Target sequence: MVLPGFWMDIVDESAKIGEGCLIGPHVAIGSGCIVESGVRLSRCTLMRGVHVKKHACISTSIIGWHSTVGQWARVENMTILGKDVHVRDEIYSNGGVVLPHKEIKSNILNSEIVM

Starting binder sequence: LYSEYYEFREFAENFKRKMRKILRKAERNGYSKKKIKKARRMINEMERRMIRMMRRMRRRGSSSATRVIIDITEMLEGILELAA

Predicted structure:
């Protein structure tokens, strides 16, 4: 058992995790990721170079390479972000699928595809 | 064991559904035949890997699915790149 209570958690050693974060279960964090303080992660994958800002909450979602999740944002329910996607502060995503190189400035309330 | 299988199965079904949606939308948007064919091959490979993992989890129940999920995620991101 690699880590107690976290059967799917894999955190790359180069990732920077701020204080007060809650990580797990089923979390993968790639190299070079920055997870600021107060972030909550569960059942999600952060690809390399992802930046999750303070107090964001990510659950059951996939965050593509070099994407950013804003402060107090909530990303959940099989949200899938492509590469280089930037979610503004306080945005809520419920199952959105966002193609690469997009900035999300408004909530995604239903499993919509942003192309 | 049982919880792990159920969670992976739900993830896999949702994953497949979203992939098919992306492919259909790309087809409707007139994406190149070459890109569509490549994306379809990648989706088929992902499905095969998920099925193999589900079978392993049902038979053994001891293996972590994390590595398979990471591999599938990388393939998914590749499909999104093709659709962009």
């Amino acid at each position: 058992m690699v880590l107690p209570g976290f059967w799917m958690d894999i955190v790359d050693e180069s990732a920077k995790i701020g204080e007060g974060c809650l990580i797990g279960p089923h979390v993968a964090i790639g190299s070079g990721c920055i997870v600021e303080s107060g972030v909550r992660l569960s059942r999600c994958t952060l690809m390399r170079g992802v930046h999750v800002k303070k107090h964001a909450c990510i659950s059951t979602s996939i965050i593509g390479w070099h994407s950013t999740v804003g402060q107090w944002a909530r990303v959940e329910n099989m949200t899938i972000l492509g590469k280089d996607v930037h979610v503004r502060d306080e945005i809520y995503s419920n199952g959105g699928v966002v193609l690469p190189h997009k900035e999300i400035k408004s909530n995604i309330l239903n499993s919509e595809i942003v192309m | 064991l049982y919880s792990e299988y159920y969670e992976f199965r739900e993830f896999a079904e949702n994953f497949k559904r979203k992939m098919r949606k992306i492919l259909r939308k790309a087809e409707r948007n007139g994406y190149s035949k070459k890109k569509i064919k490549k994306a379809r091959r990648m989706i088929n490979e992902m499905e095969r890997r998920m099925i193999r993992m589900m079978r392993r989890m049902r038979r053994r129940g001891s293996s972590s699915a994390t590595r398979v999920i990471i591999d599938i995620t990388e393939m998914l991101e590749g499909i999104l790149e093709l659709a962009a």

The target is a mannose-1-phosphate guanyltransferase C-terminal domain-containing protein from Pentapetalae, or possibly one domain of it. The site is largely hydrophobic: strand residues A28 and I62 and loop residues such as M47, M78, I80 and V97, accompanied by polar H26, R43 and K83. The 84-residue minibinder engages it mainly through helices 1 and 3.

All structures and binding changes here are computed predictions, not observations. Each round modifies the best design so far, the incumbent.

## Round 1: I69V/T73D

In helix 3, binder I69 rests on target M8, and binder T73 on target M47 and I62. The I69V/T73D variant is predicted to bind far less strongly than the incumbent and is discarded. No reliable bound structure emerges. Burying a charge among hydrophobic side chains is a plausible cost, though the shorter valine may contribute.

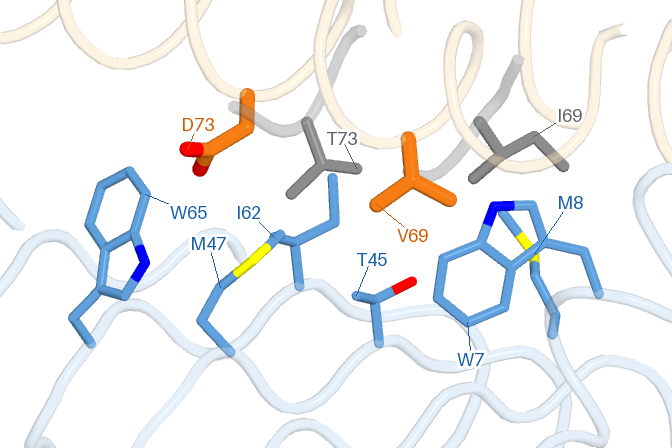
I69V/T73D near target M8, M47 and I62, with old side chains gray, new ones orange and target residues blue. In every panel, a dashed line is a polar contact in that particular model; the text goes by what most predictions agree on, which may be fewer bonds.

## Round 2: S64G/A65T

Binder S64, in a loop, and A65, in helix 3, have no lasting contact with the target. With S64G/A65T, the complex is expected to form about as readily, so the incumbent stays. Neither new residue engages the target. Binder T66 loses its hydrogen bond to the backbone of target M8, apparently at little cost.

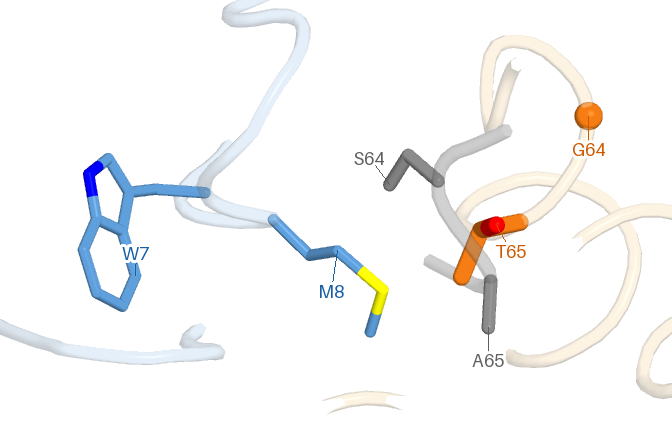
S64G/A65T with target W7 and M8.

## Round 3: E77H/A83M

Binder E77, in helix 3, lies against target W65, while loop residue A83 meets target L99. The E77H/A83M sequence binds with essentially unchanged predicted tightness and is not kept. H77 touches target W65 and K83, M83 only grazes target L99 and M115, and binder K21 gains a hydrogen bond to the backbone of target S111. Added contacts do not guarantee a gain.

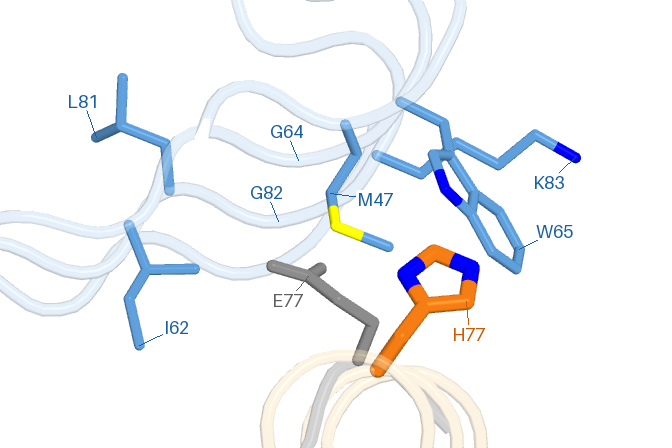
E77H with target W65 and K83.

## Round 4: K18R/I22S

In helix 1, binder K18 lies across target M78, I80 and V97 and hydrogen-bonds to the backbone of target G95. Binder I22 also touches V97. Swapping in K18R/I22S is predicted to leave a much weaker binder, and the incumbent stands. The variant cannot be placed with confidence. Arginine's broader tip may fit poorly, or serine may surrender useful hydrophobic contact.

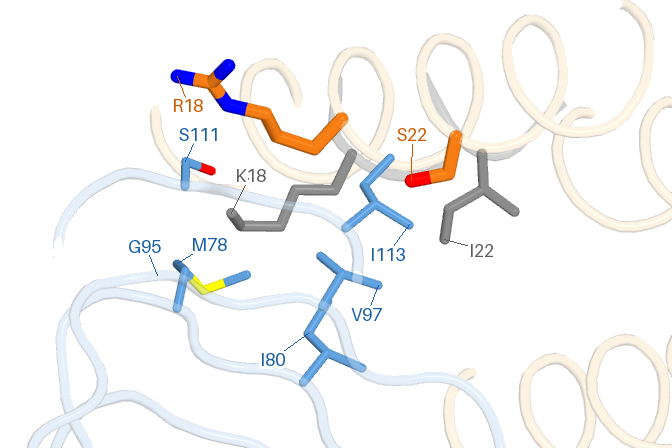
K18R/I22S overlaid on the incumbent's pose, with target M78, G95 and V97.

## Round 5: E7L/I69S

Binder E7, in helix 1, forms a hydrogen bond with target H26 and a salt bridge with target R43. Binder I69 touches target M8. Against the incumbent, E7L/I69S is computed to be far weaker and is dropped. Its binding geometry is uncertain, but leucine cannot make those polar interactions and serine offers little hydrophobic surface, so either could be responsible.

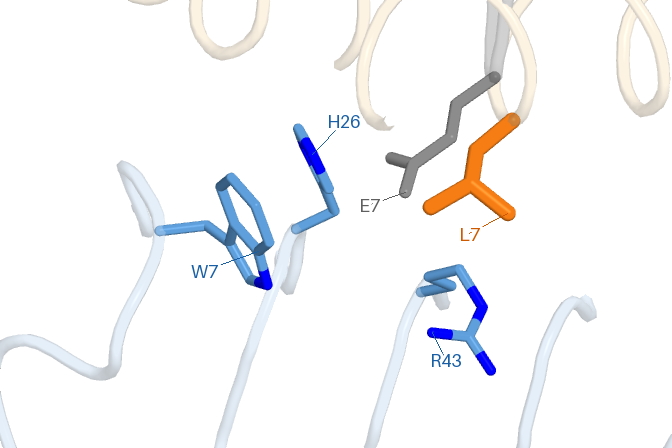
E7L with target W7, H26 and R43.

## Round 6: T73S/L76E

Binder T73 contacts target M47 and I62, and L76, a turn along helix 3, contacts target I62 and I80. The T73S/L76E variant is predicted to bind much less strongly and is rejected. There is no dependable pose to inspect. Glutamate probably suits this hydrophobic patch poorly, and losing threonine's methyl group may add to the cost.

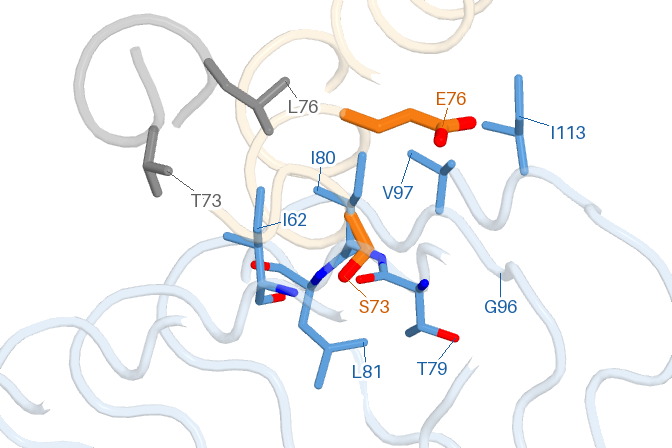
T73S/L76E overlaid on the incumbent's pose, with target I62 and I80.

## Round 7: K18F/L80I

Binder K18 reaches past target M78, I80 and V97 to the G95 backbone, while binder L80, in helix 3, rests on target P100. With K18F/L80I, the complex is expected to form far less readily, and the incumbent remains. No clear bound arrangement appears. Phenylalanine cannot supply lysine's hydrogen bond, although isoleucine's different branching could also matter.

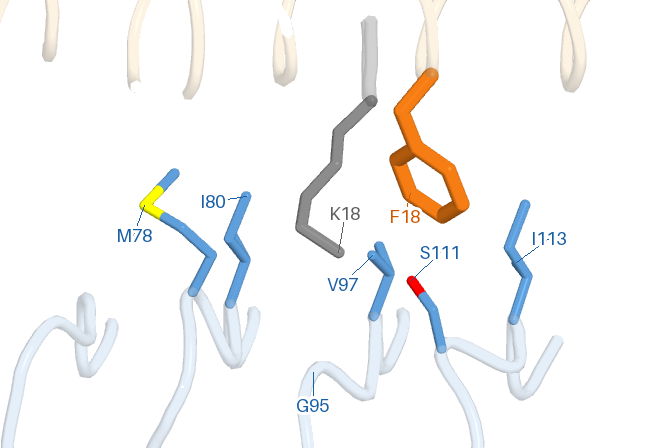
K18F overlaid on the incumbent's pose, with target M78, G95 and V97.

## Round 8: K18L/L80I

The same binder positions change again, K18 by target G95 and L80 by target P100. The K18L/L80I sequence is predicted to bind far more loosely and is set aside. Its placement is also unresolved. Ring bulk alone seems unlikely to explain the previous result, but both variants carry L80I, so the lysine's role is not isolated.

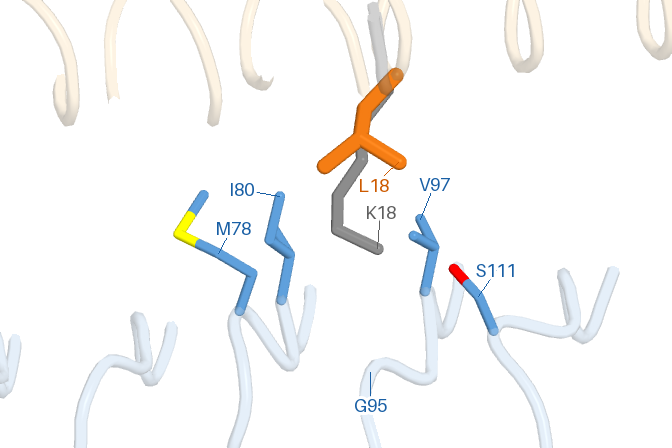
K18L overlaid on the incumbent's pose, with target I80, G95 and V97.

## Round 9: E4V/K18Y

Binder E4, early in helix 1, leans on target W7, and binder K18 bonds to target G95. Swapping in E4V/K18Y is expected to give a much weaker binder, so neither change is retained. No trustworthy complex results. Tyrosine can donate a hydrogen bond, but its rigid ring may not put the donor where lysine does. E4V could share the blame.

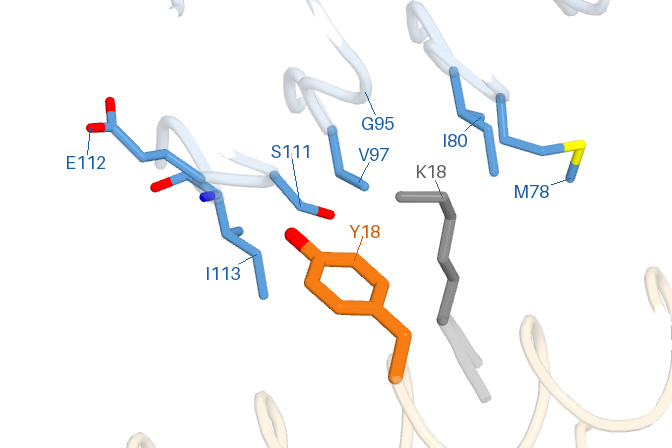
K18Y overlaid on the incumbent's pose, with target M78, G95 and V97.

## Round 10: I22E/S64A

Binder I22 touches target V97, whereas binder S64 has no stable partner on the target. Compared with the incumbent, I22E/S64A is predicted to be far weaker and is discarded. It yields no convincing pose. Since position 64 tolerates glycine in round 2, the likelier cause is a charge facing hydrophobic V97.

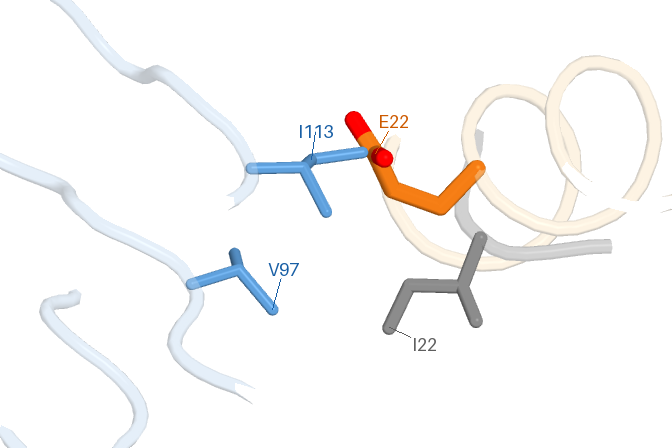
I22E overlaid on the incumbent's pose, with target V97 and I113.

## Round 11: E77A/E81R

Binder E77 lies on target W65, and binder E81, in the loop after helix 3, lies against target K83. The E77A/E81R variant is computed to bind far less strongly, leaving the incumbent in place. Its contacts cannot be assigned reliably. Arginine may repel K83, and alanine may be too short to cover W65.

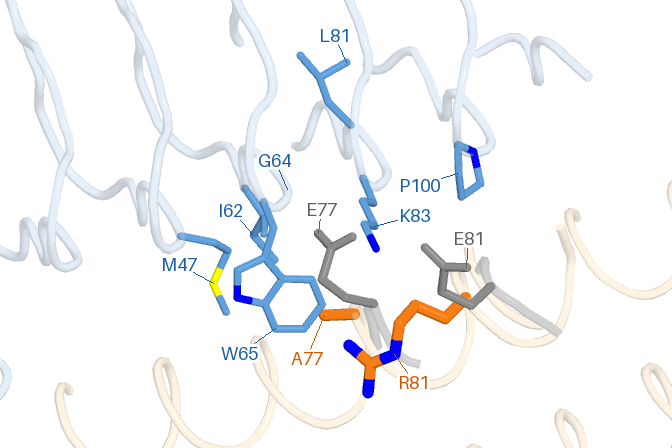
E77A/E81R with target W65 and K83.

## Round 12: I69Y/T73W

Binder I69 meets target M8, and binder T73 sits against target M47 and I62. With I69Y/T73W, the complex is predicted to form much less readily, and the pair is dropped. No settled structure shows why, but the large rings may keep helix 3 from seating closely.

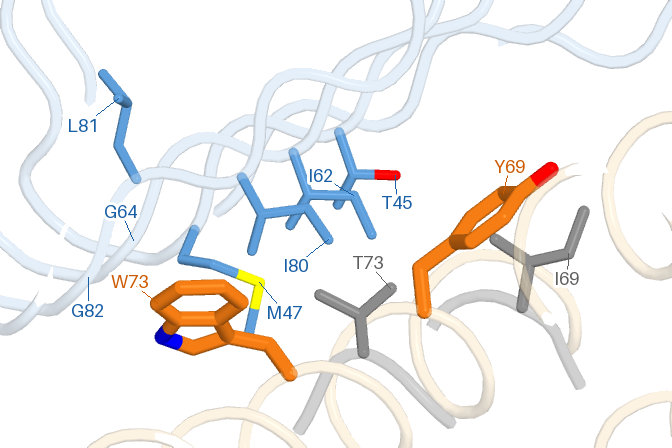
I69Y/T73W with target T45, M47 and I62.

## Round 13: I22L/E81D

Binder I22 contacts target V97, and binder E81 contacts target K83. The I22L/E81D sequence is predicted to bind more tightly and becomes the incumbent. L22 nestles against target L99, I113 and M115. D81 makes no persistent contact, but binder E77 gains a salt bridge with K83. Leucine's shape probably suits this hydrophobic cluster, though the salt bridge could also explain the gain.

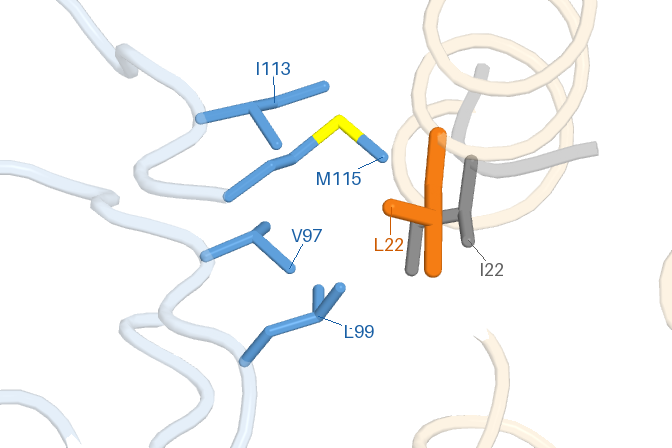
I22L with target V97, L99, I113 and M115.

## Round 14: F15H/K18M

In the new incumbent's helix 1, F15 touches target M78 and I80, while K18 touches target M78 and V97 and bonds to the G95 backbone. Swapping in F15H/K18M is expected to leave a far weaker binder, which is not kept. Its bound position is unclear. Methionine resembles lysine in shape but lacks the amine, again suggesting that the hydrogen bond matters. Histidine's polarity may also hurt.

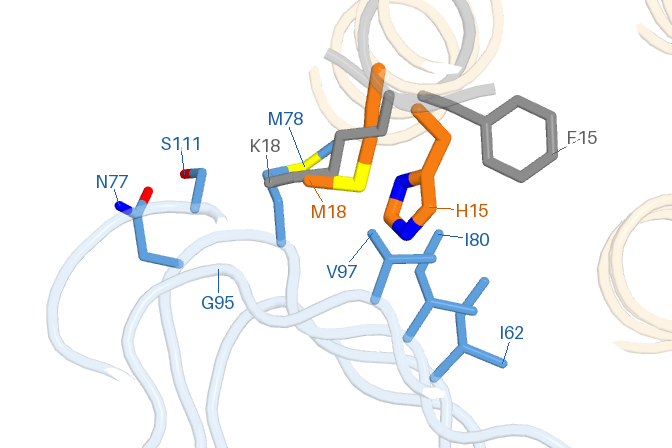
F15H/K18M with target M78, I80 and G95.

## Round 15: E7D/M57L

Binder E7 pairs with target H26 and R43, and M57, in helix 2, just brushes target W7. Against the incumbent, E7D/M57L is predicted to be roughly equivalent and is not adopted. D7 loses the hydrogen bond and salt bridge, only skimming H26, and L57 has no sustained contact. Those polar bonds thus seem dispensable, which points to I69S, or leucine's nonpolar character, in round 5.

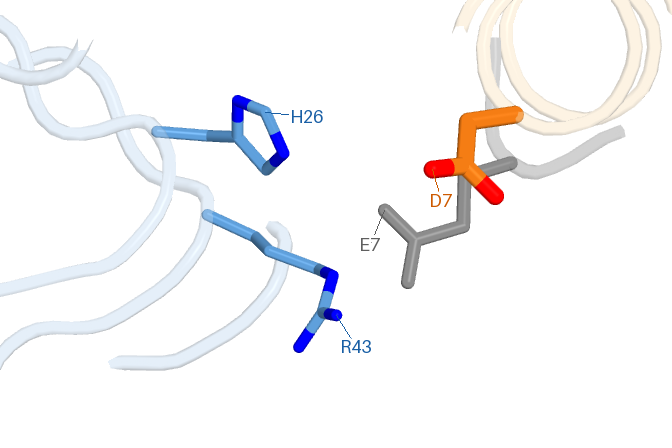
E7D with target H26 and R43.

## Round 16: N14R/F15L

In helix 1, binder N14 touches target M78, and binder F15 touches target M78 and I80. The N14R/F15L variant is predicted to bind more strongly and replaces the incumbent. R14 lies along target N77 and M78 and hydrogen-bonds to both the backbone and side chain of N77. L15 makes only slight contact with M78 and I80. Arginine's reach offers a plausible explanation, but neither change is tested alone.

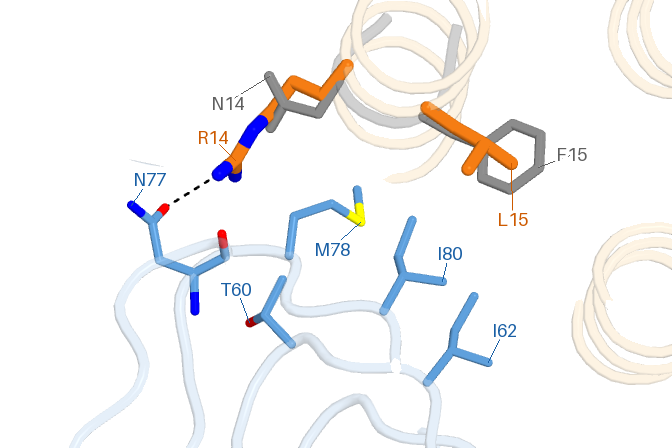
N14R/F15L with target N77, M78 and I80.

## Round 17: M53D/T66M

Binder M53, in helix 2, has no regular target contact, and T66, in helix 3, touches target I10. With M53D/T66M, the complex is expected to form about as readily, so the incumbent stays. D53 remains unengaged, while M66 spreads over target I10, H26, V27 and A28. The contacts do not explain why this wider footprint brings no gain.

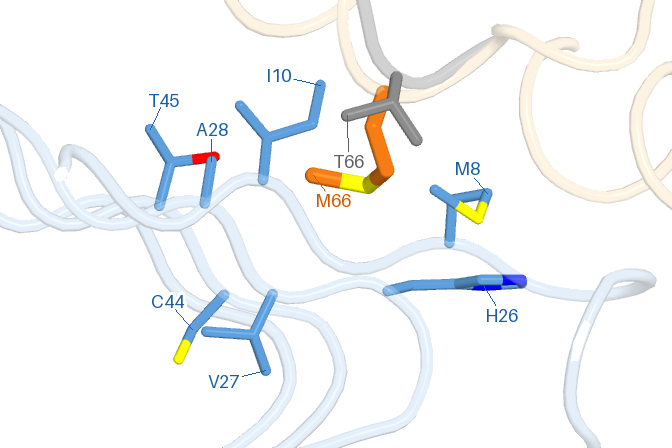
T66M with target I10, H26, V27 and A28.

## What the target wants

The best design carries N14R/F15L/I22L/E81D and is predicted to bind far better than the starting binder, with a confidently modelled interface.

Final binder sequence: LYSEYYEFREFAERLKRKMRKLLRKAERNGYSKKKIKKARRMINEMERRMIRMMRRMRRRGSSSATRVIIDITEMLEGILDLAA

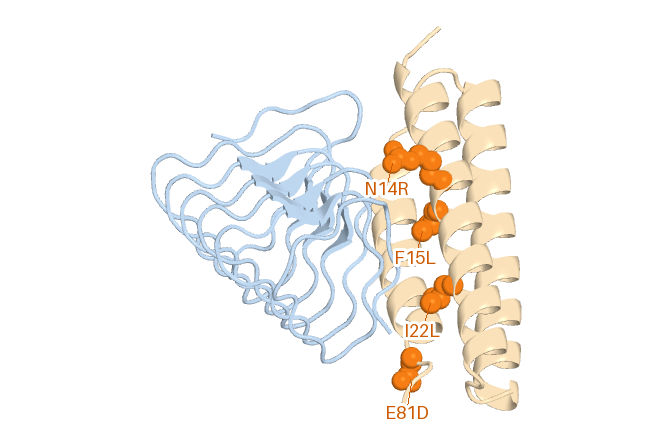
The final complex, with the target pale blue, the binder pale orange and the N14R/F15L/I22L/E81D side chains as orange spheres.

Every round makes paired changes, so preferences at single positions are inferences. On binder helix 1, the predictions favor a long hydrogen-bond donor at 14 for target N77, lysine at 18 for the target G95 backbone, and leucine at 22 for target L99, I113 and M115. Leucine is accepted at 15 alongside R14. Binder F11, on target I62 and M78, and binder K25 and Y31, on target M115, also form part of the interface but are untested.

On helix 3, the predictions favor keeping I69, a compact T73 and hydrophobic L76 against target I62, and L80 against target P100. Binder position 77 seems to need enough length to cover target W65, and an acidic residue at 81 appears preferable to arginine near target K83.

The predictions argue against replacing binder K18, putting charged or small polar residues at 22, adding charge at 73 or 76, and shrinking or greatly enlarging 69 and 73. Changes at binder positions with little target contact, such as 53, 57, 64 and 65, show no predicted benefit.